A small protein face that mixes exposed aromatic rings with charged side chains poses a chemical problem: a binder must cover the greasy parts without stranding the charges away from water. The target here was the molybdopterin synthase subunit MoaD from Cytophaga, and the binder was an antibody Fv.

Target: MKVHVFAALKDVMPAALELNATDIRTIRELKETLLLTYPDAVTLLNACRFSSEKEILPLEKEITDYENIFVIPPSSGG

Starting design: VH: EVQLVQSGAEVKKPGESLRISCKGSGYTVTFEYIEWVRQMPGKGLEWMGDISPGFSDITYSPSFQGHVTISADKSISTAYLQWSSLKASDTAMYYCARPDSSGTPSFAYWGQGTLVTVSS VL: DIVMTQTPLSLPVTPGEPASISCKSSQSLLTPRLGNNYLTWYLQKPGQSPQLLIYWVSKRASGVPDRFSGSGSGTDFTLKISRVEAEDVGVYYCQNTLHNPLTFGQGTKLEIK

Backbone model:
């Protein structure tokens, strides 16, 4: 599973990550993993939406079959 | 295969505007970043900024913020680098680059470069 | 900003002999939980665009000969060429790929002599 991050997240973490989906079954578990891994990103990550290429994904969404997940910070107006 | 083809060399005068391009082929995704890198004559590489065309996400190096504009047209897989008013100090080679699909932000593919010469 | 510092800036070598280039970052490039170091190496041959050489410190890009190797962790990294060939001449750059700005080192010019 590849995770892509945008905007100010790129100031505090890599723009692209390869993660093993073995222990990451839901968006909630993905978010928790990112929060533990990137402590300087915690405030931003807690405000982010998680998305596939098609839709915003809720925290309980099962994601083991997704190839790409997008972490989208709140729009700041440019 | 993945290719990045840049627009041709430019000779300009100070104060003129310019937009150079980087056209990609061999891939269909629009979320990967297109990177811009400057190399002044006889100098090293400088990261300028990037764009994810699919997300309209643009970031700049602090050294280039406000000095250039990065944009893209995802319908034709093309990224742009633009100056509203060129200076002699903008004389450089400009490269575009992008990562491969490995999940790392390393610049795996590079354009051939666009030489911009700004002289009075 | 993460400052990348390369030494030496000029490296004359005799063909067939080893070469070693140091890159130091002002901040750690190691991700604490995942264990990856986001350090990348490029080669720019004379008159050419840069090309990806090594990523994640030690992973060779496709087509890169095994005489190229990378090592290091945290803030200290090394690129080694076990036996320099004429085609290896050019300028070597390290790069921070951990987070923006994606800064490069100053470059190391490898020359035959």
């Amino acid at each position: 599973m590849k995770v892509h991050v945008f905007a100010a997240l790129k100031d505090v973490m890599p723009a692209a990550l390869e993660l093993n989906a073995t222990d990451i079954r839901t968006i909630r578990e993905l978010k928790e993993t990112l929060l533990l891994t990137y402590p300087d990103a915690v405030t931003l990550l807690n405000a982010c939406r998680f998305s596939s290429e098609k839709e915003i994904l809720p925290l309980e969404k099962e994601i083991t079959d997704y190839e790409n997940i997008f972490v989208i910070p709140p729009s700041s107006g440019g | 295969e993945v290719q990045l083809v840049q627009s041709g060399a430019e000779v300009k005068k100070p104060g003129e505007s310019l937009r150079i391009s980087c056209k990609g082929s061999g891939y269909t995704v629009t979320f990967e970043y297109i990177e811009w890198v400057r190399q002044m004559p006889g100098k090293g590489l400088e990261w300028m900024g990037d764009i994810s065309p699919g997300f309209s996400d643009i970031t700049y190096s602090p050294s280039f913020q406000g000095h250039v504009t990065i944009s893209a047209d995802k319908s034709i897989s093309t990224a742009y680098l633009q100056w509203s008013s060129l200076k002699a100090s903008d004389t450089a080679m400009y490269y575009c680059a992008r990562p491969d699909s490995s999940g790392t932000p390393s610049f795996a593919y590079w354009g051939q470069g666009t030489l911009v010469t700004v002289s009075s | 900003d993460i400052v990348m510092t390369q030494t030496p800036l000029s490296l004359p070598v005799t063909p067939g002999e080893p070469a070693s280039i140091s890159c130091k970052s002002s901040q750690s490039l190691l991700t604490p939980r995942l264990g990856n170091n986001y350090l990348t190496w490029y080669l720019q041959k004379p008159g050419q665009s840069p090309q990806l050489l090594i990523y994640w410190v030690s992973k060779r890009a496709s087509g890169v000969p095994d005489r190229f190797s990378g090592s290091g962790s945290g803030t200290d990294f090394t690129l080694k060429i076990s036996r320099v060939e004429a085609e290896d001449v050019g300028v070597y750059y390290c790069q921070n790929t951990l987070h923006n700005p994606l800064t490069f080192g100053q470059g190391t010019k490898l020359e035959i002599k």

All structures and effects below were model predictions, and none was checked by experiment. Binder residues carry H: or L: for the heavy or light chain, and unprefixed residues belong to the target. Numbering is sequential along each chain. Each variant was made from the parent sequence, the best design up to that point.

## Variant 1

H:S101A + L:T31S + L:Y38D altered H:Ser101, whose backbone hydrogen-bonded to Lys2, along with L:Thr31 and L:Tyr38, which rested on target Tyr38 and Pro14 respectively. The model suggested that affinity was left far lower, and the parent sequence stayed. No reliable pose emerged. Replacing a ring against proline with a carboxylate was a plausible cause, though not an isolated one.

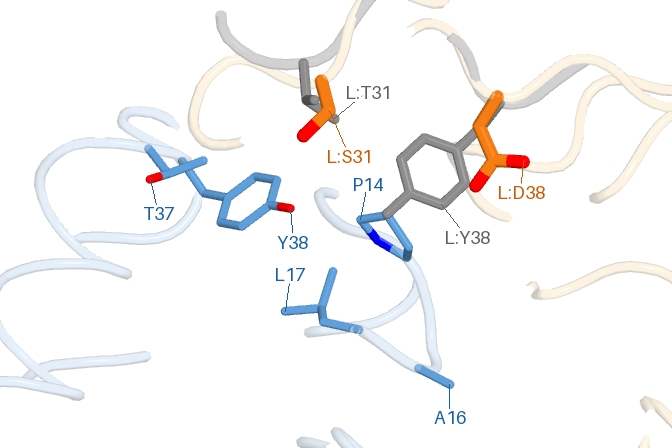
L:Y38D + L:T31S overlaid on the parent pose near target Pro14, Thr37 and Tyr38, with old side chains gray, new ones orange and target residues blue. Here and below, any dashes link polar atoms that lie close in one sampled model; some don't hold up in repeat predictions, and the text doesn't count them.

## Variant 2

In H:S52F + H:P105N + L:H99R, the old serine touched Phe6, the proline grazed Ala16, and the histidine lay along Asp11, Val12 and Met13, hydrogen-bonding to the Asp11 backbone. The predicted binding call was a gain, and all three mutations were kept.

H:Phe52 reached His4, Phe6 and Phe70, L:Arg99 formed a salt bridge with Asp40, and H:Asn105 made only glancing contact. Elsewhere, H:Glu32 paired with Lys2 as the H:Ser101 bond lapsed. Filling the aromatic patch probably helped, but the credit could not be divided.

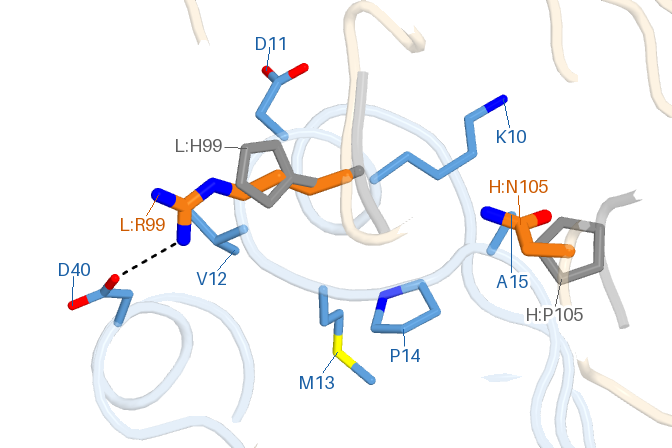
L:H99R + H:P105N with target Lys10 through Ala15 and Asp40.

## Variant 3

L:T97A shortened a CDR-L3 residue that had no lasting target contact. With it engineered in, the target was expected to find an essentially unchanged partner, so threonine stayed. The alanine only brushed Pro14, suggesting a peripheral position.

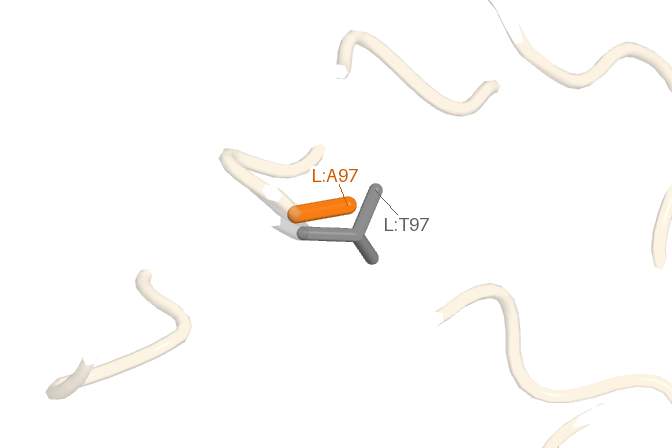
L:T97A, with no target residue near enough to draw.

## Variant 4

H:N105W + L:L34S + L:N100H replaced an asparagine skimming Pro14 and Ala15, a leucine on Thr37, and an asparagine held against Lys10 by a backbone-to-backbone hydrogen bond. Predicted affinity decreased sharply relative to the parent sequence, and the set was dropped. The binder could not be placed confidently, so crowding by the bulky tryptophan remained a guess.

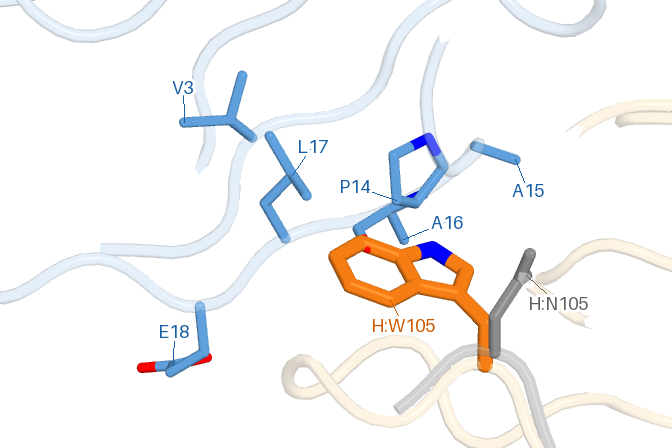
H:N105W overlaid on the parent pose beside target Val3 and Pro14 through Glu18.

## Variant 5

L:L98A trimmed a CDR-L3 leucine that pressed on Pro14. The model put affinity higher than before, and the mutation was carried forward.

The alanine scarcely reached Met13 and Pro14, but CDR-H3 engaged more fully: the backbones of H:Ser101 and H:Gly103 hydrogen-bonded to Lys2 and Glu18, and H:Asn105 met Ala16. The L:Arg99 salt bridge disappeared. Removing bulk may have let the neighbouring loop settle.

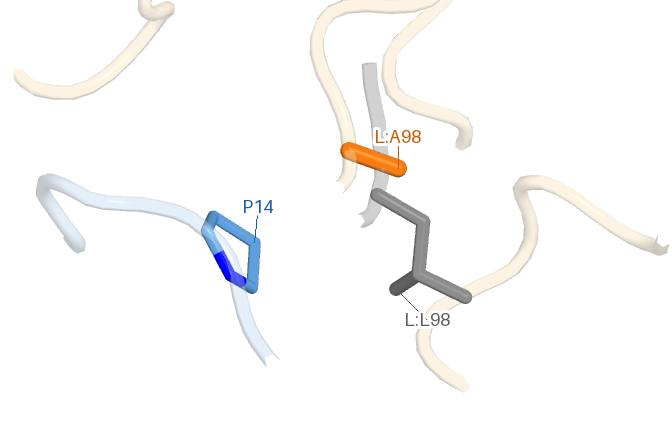
L:L98A beside target Pro14.

## Variant 6

H:G54F put a ring on a CDR-H2 glycine with no steady target contact. The computed binding call was a large loss, and glycine stayed. The phenylalanine hardly reached Glu53, and H:Gly103 lost its bond to Glu18. In this setting, the ring apparently disturbed the fit without adding useful packing.

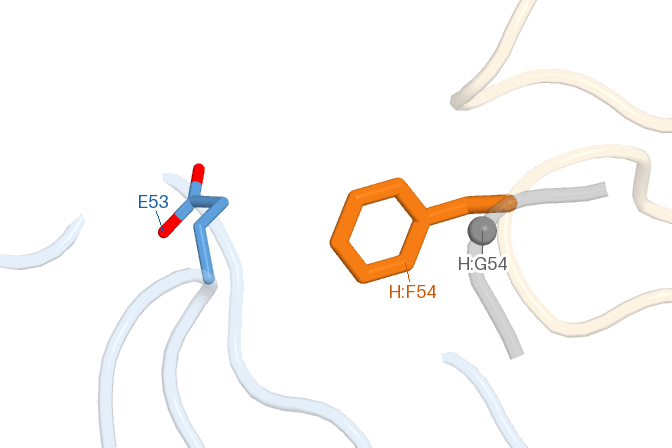
H:G54F near target Glu53.

## Variant 7

H:S102G + H:G103R changed CDR-H3, where the serine grazed Lys2 and Glu18 and the glycine backbone bonded to Glu18. With these mutations, the target was predicted to find a looser partner, and neither was kept. H:Arg103 formed a salt bridge with Glu18, but H:Glu32 lost Lys2 and H:Phe52 lost His4. The new ion pair seemingly did not repay those losses.

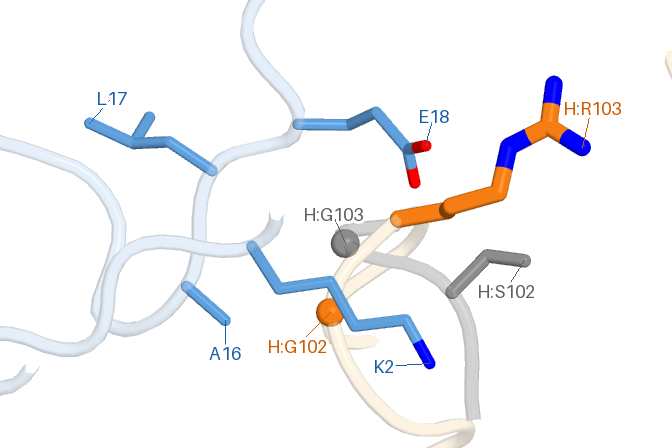
H:S102G + H:G103R with target Lys2, Ala16, Leu17 and Glu18.

## Variant 8

H:F52W + H:D100E + L:T97N enlarged the ring on His4, Phe6 and Phe70 and changed residues that just reached Lys2 and Pro14. Modelled affinity decreased, so the parent sequence stood. Tryptophan found no additional partners, H:Glu100 made no stable contact, and the H:Glu32 and H:Gly103 links to Lys2 and Glu18 vanished. The larger side chains may have displaced their neighbours.

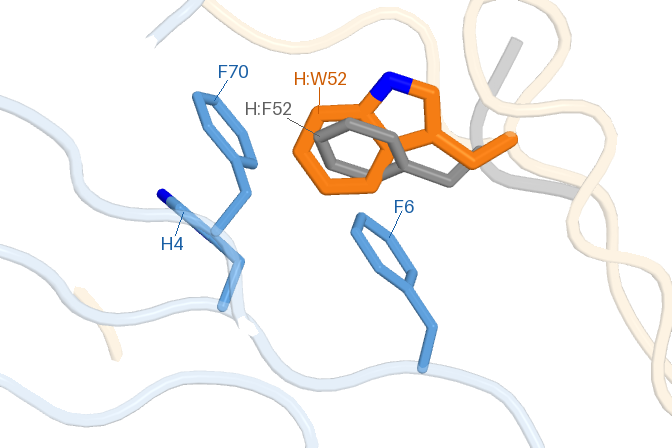
H:F52W against target His4, Phe6 and Phe70.

## Variant 9

H:F31Y + L:T31D + L:R33L replaced a phenylalanine on Glu53 and Phe70, a threonine on target Tyr38, and an arginine on Leu36. The model suggested higher affinity, and this became the parent sequence.

H:Tyr31 kept the same partners. In CDR-L1, L:Asp31 hydrogen-bonded to target Tyr38 and touched Pro14, while L:Leu33 settled among Leu17, Leu19 and Thr37. Leucine probably suited that largely nonpolar patch better than a charged group, with aspartate supplying a polar partner alongside.

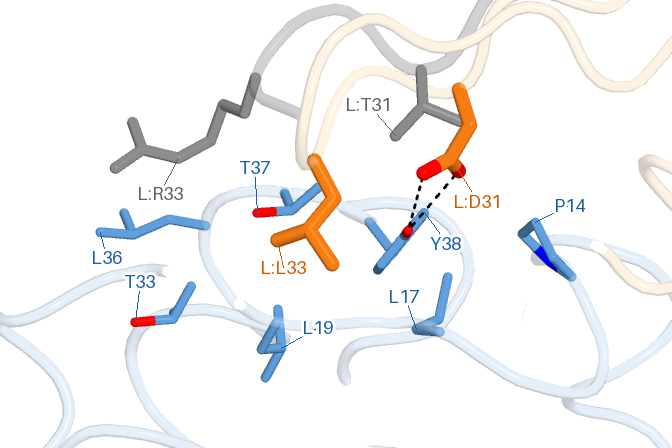
L:T31D + L:R33L among target Pro14, Leu17, Leu19, Leu36, Thr37 and Tyr38.

## Variant 10

H:D57K + H:N105K + L:A98V reversed the charge of an aspartate that touched Phe6, bonded to the Ala7 backbone and paired with Lys10. The old asparagine bonded to the Ala16 backbone, and the alanine skimmed Met13 and Pro14. The predicted call was a heavy loss of binding, and the set was discarded. No dependable pose was found. Repulsion from Lys10 and renewed bulk at L:98 were both possible causes.

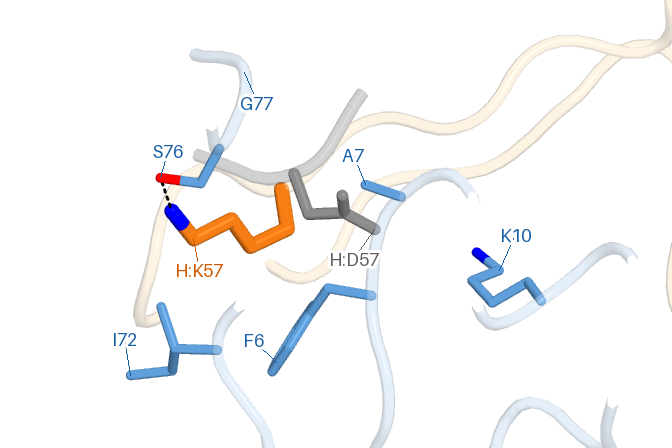
H:D57K overlaid on the parent pose near target Phe6, Ala7 and Lys10.

## Variant 11

H:Y31F + L:L33R + L:R99H restored starting residues in place of the tyrosine on Glu53 and Phe70, the leucine on Leu17, Leu19 and Thr37, and the arginine along Asp11 to Met13. The target was expected to find this a far looser partner, and the parent sequence was retained.

L:His99 regained its bond to the Asp11 backbone, but L:Arg33 lay on Thr33 and Thr37, away from the leucines, and L:Asp31 lost Pro14. Poorer nonpolar packing by CDR-L1 likely contributed.

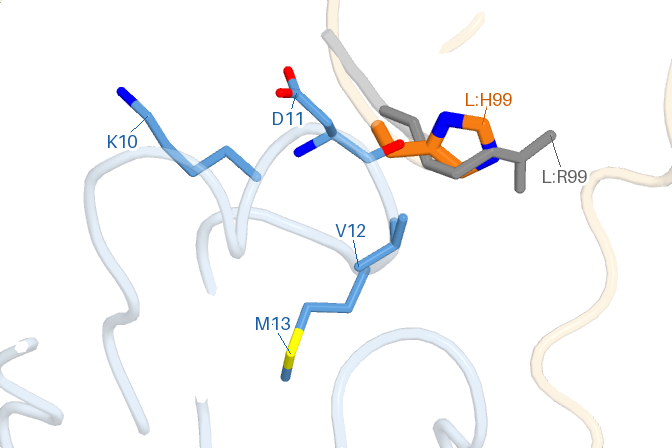
L:R99H beside target Lys10, Asp11, Val12 and Met13.

## Variant 12

L:D31M removed the aspartate that touched Pro14 and hydrogen-bonded to target Tyr38. Computed affinity fell relative to the parent sequence, so aspartate stayed. Methionine kept only Pro14, and L:Leu33 slipped off Leu17 and Thr37, although the L:Pro32 backbone picked up a bond to target Tyr38. A short polar side chain seemed to position this loop better.

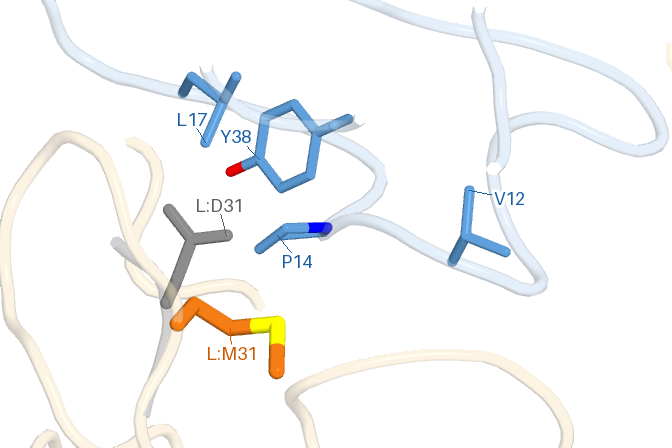
L:D31M with target Val12, Pro14, Leu17 and Tyr38.

## Variant 13

H:F52Q + H:S102G + L:N100S exchanged the ring on His4, Phe6 and Phe70, a serine grazing Glu18, and the asparagine on Lys10. The model placed affinity lower than before, and none was adopted. H:Gln52 held only Phe6, whereas the other two positions kept their contacts, including the backbone bond to Lys10. Lost aromatic packing was the likeliest explanation.

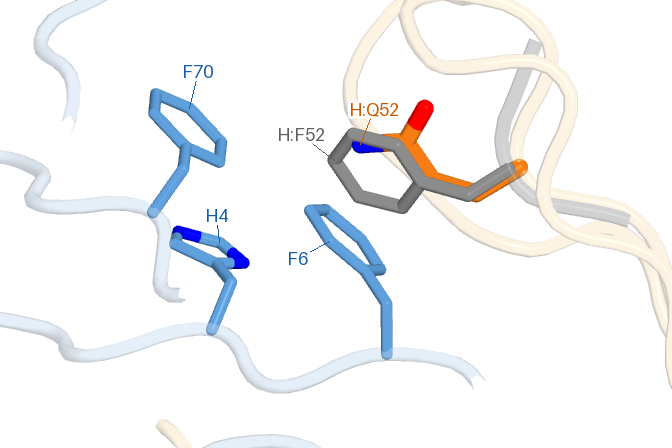
H:F52Q facing target His4, Phe6 and Phe70.

## Variant 14

H:G54F + H:D57M changed both the non-contacting CDR-H2 glycine and the aspartate that engaged Phe6, Ala7 and Lys10. The predicted binding call was a gain, and both entered the parent sequence.

H:Met57 gave up the polar bonds and lay against Phe6 and Pro73, while H:Phe54 now rested on Glu53. Lys10 still had H:Asp50 and H:Thr59 as partners. Methionine may have let the loop accommodate the ring that fared badly in variant 6, although it was never tried alone and the parent sequence had since changed.

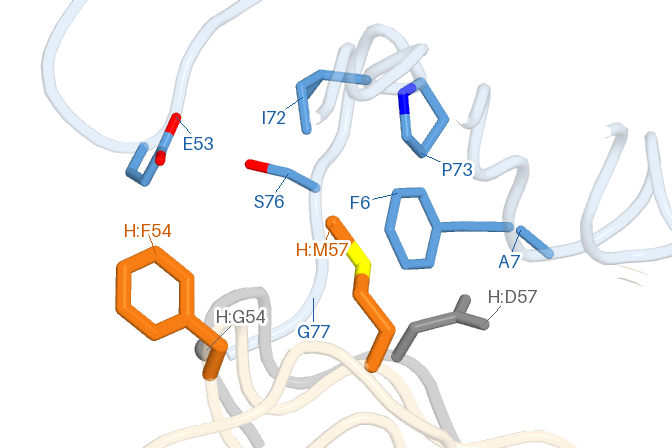
H:G54F + H:D57M with target Phe6, Ala7, Glu53, Ile72 and Pro73.

## Variant 15

H:Y31F + H:M57D + L:R99K replaced the tyrosine on Glu53, Asn68 and Phe70, the methionine on Phe6 and Pro73, and the arginine along Asp11 to Met13. So engineered, the binder was predicted to be a much looser partner, and the set was dropped.

H:Asp57 recovered its polar bonds, yet H:Phe54 left Glu53, and L:Lys99 did not reach Met13. As in variant 6, H:Phe54 appeared to sit poorly with H:Asp57, though the lysine could also have mattered.

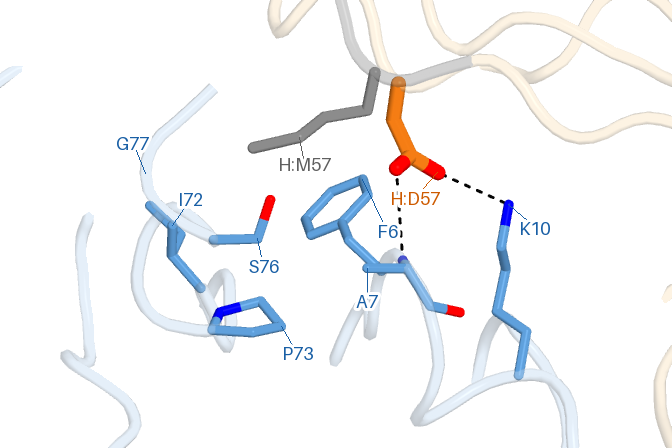
H:M57D near target Phe6, Ala7, Lys10 and Pro73.

## Variant 16

H:Y31F alone removed the hydroxyl from the ring on Glu53, Asn68 and Phe70. Predicted affinity was roughly maintained, and tyrosine stayed. Phenylalanine kept the same partners, suggesting that the hydroxyl was dispensable and that the accompanying mutations drove variants 9, 11 and 15.

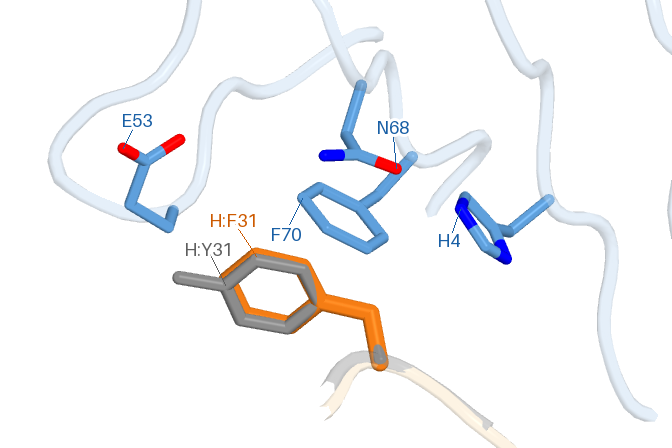
H:Y31F with target His4, Glu53, Asn68 and Phe70.

## The resulting design

Variant 14 was the best overall, with a confidently modelled interface and predicted binding far better than at the start. It carried H:F31Y + H:S52F + H:G54F + H:D57M + H:P105N + L:T31D + L:R33L + L:L98A + L:H99R.

Final design: VH: EVQLVQSGAEVKKPGESLRISCKGSGYTVTYEYIEWVRQMPGKGLEWMGDIFPFFSMITYSPSFQGHVTISADKSISTAYLQWSSLKASDTAMYYCARPDSSGTNSFAYWGQGTLVTVSS VL: DIVMTQTPLSLPVTPGEPASISCKSSQSLLDPLLGNNYLTWYLQKPGQSPQLLIYWVSKRASGVPDRFSGSGSGTDFTLKISRVEAEDVGVYYCQNTARNPLTFGQGTKLEIK

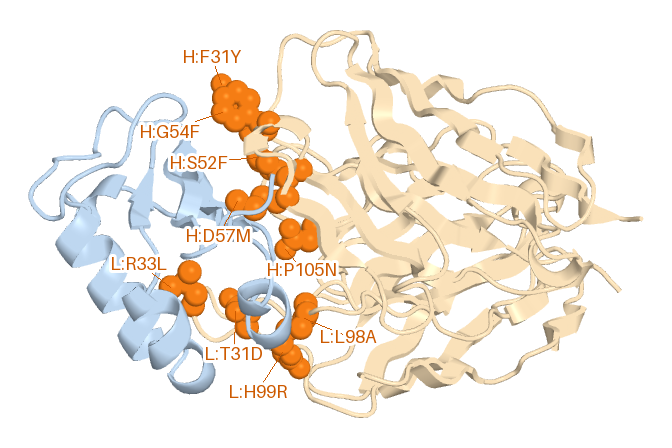
The whole final complex, with the target pale blue, the binder pale orange and side chains that differ from the start as orange spheres.

The predictions favored a nonpolar heavy-chain surface over His4, Phe6, Phe70, Ile72 and Pro73, built from H:Phe52, H:Phe55, H:Met57 and either phenylalanine or tyrosine at H:31. H:Phe54 was favored only in company with H:Met57. The target's lysines kept polar partners: H:Glu32 for Lys2, and H:Asp50, H:Thr59 and the L:Asn100 backbone for Lys10. On the light chain, the preferred design had leucine at L:33, a short hydrogen-bond acceptor at L:31, a small residue at L:98, arginine at L:99 and the L:Tyr38 ring on Pro14.

The changes to avoid, mostly inferred from combined mutations, were bulk at L:98, large or positive replacements in CDR-H3, lysine at H:57, and glutamine or tryptophan at H:52. An added salt bridge was not enough to improve predicted binding when packing was lost elsewhere.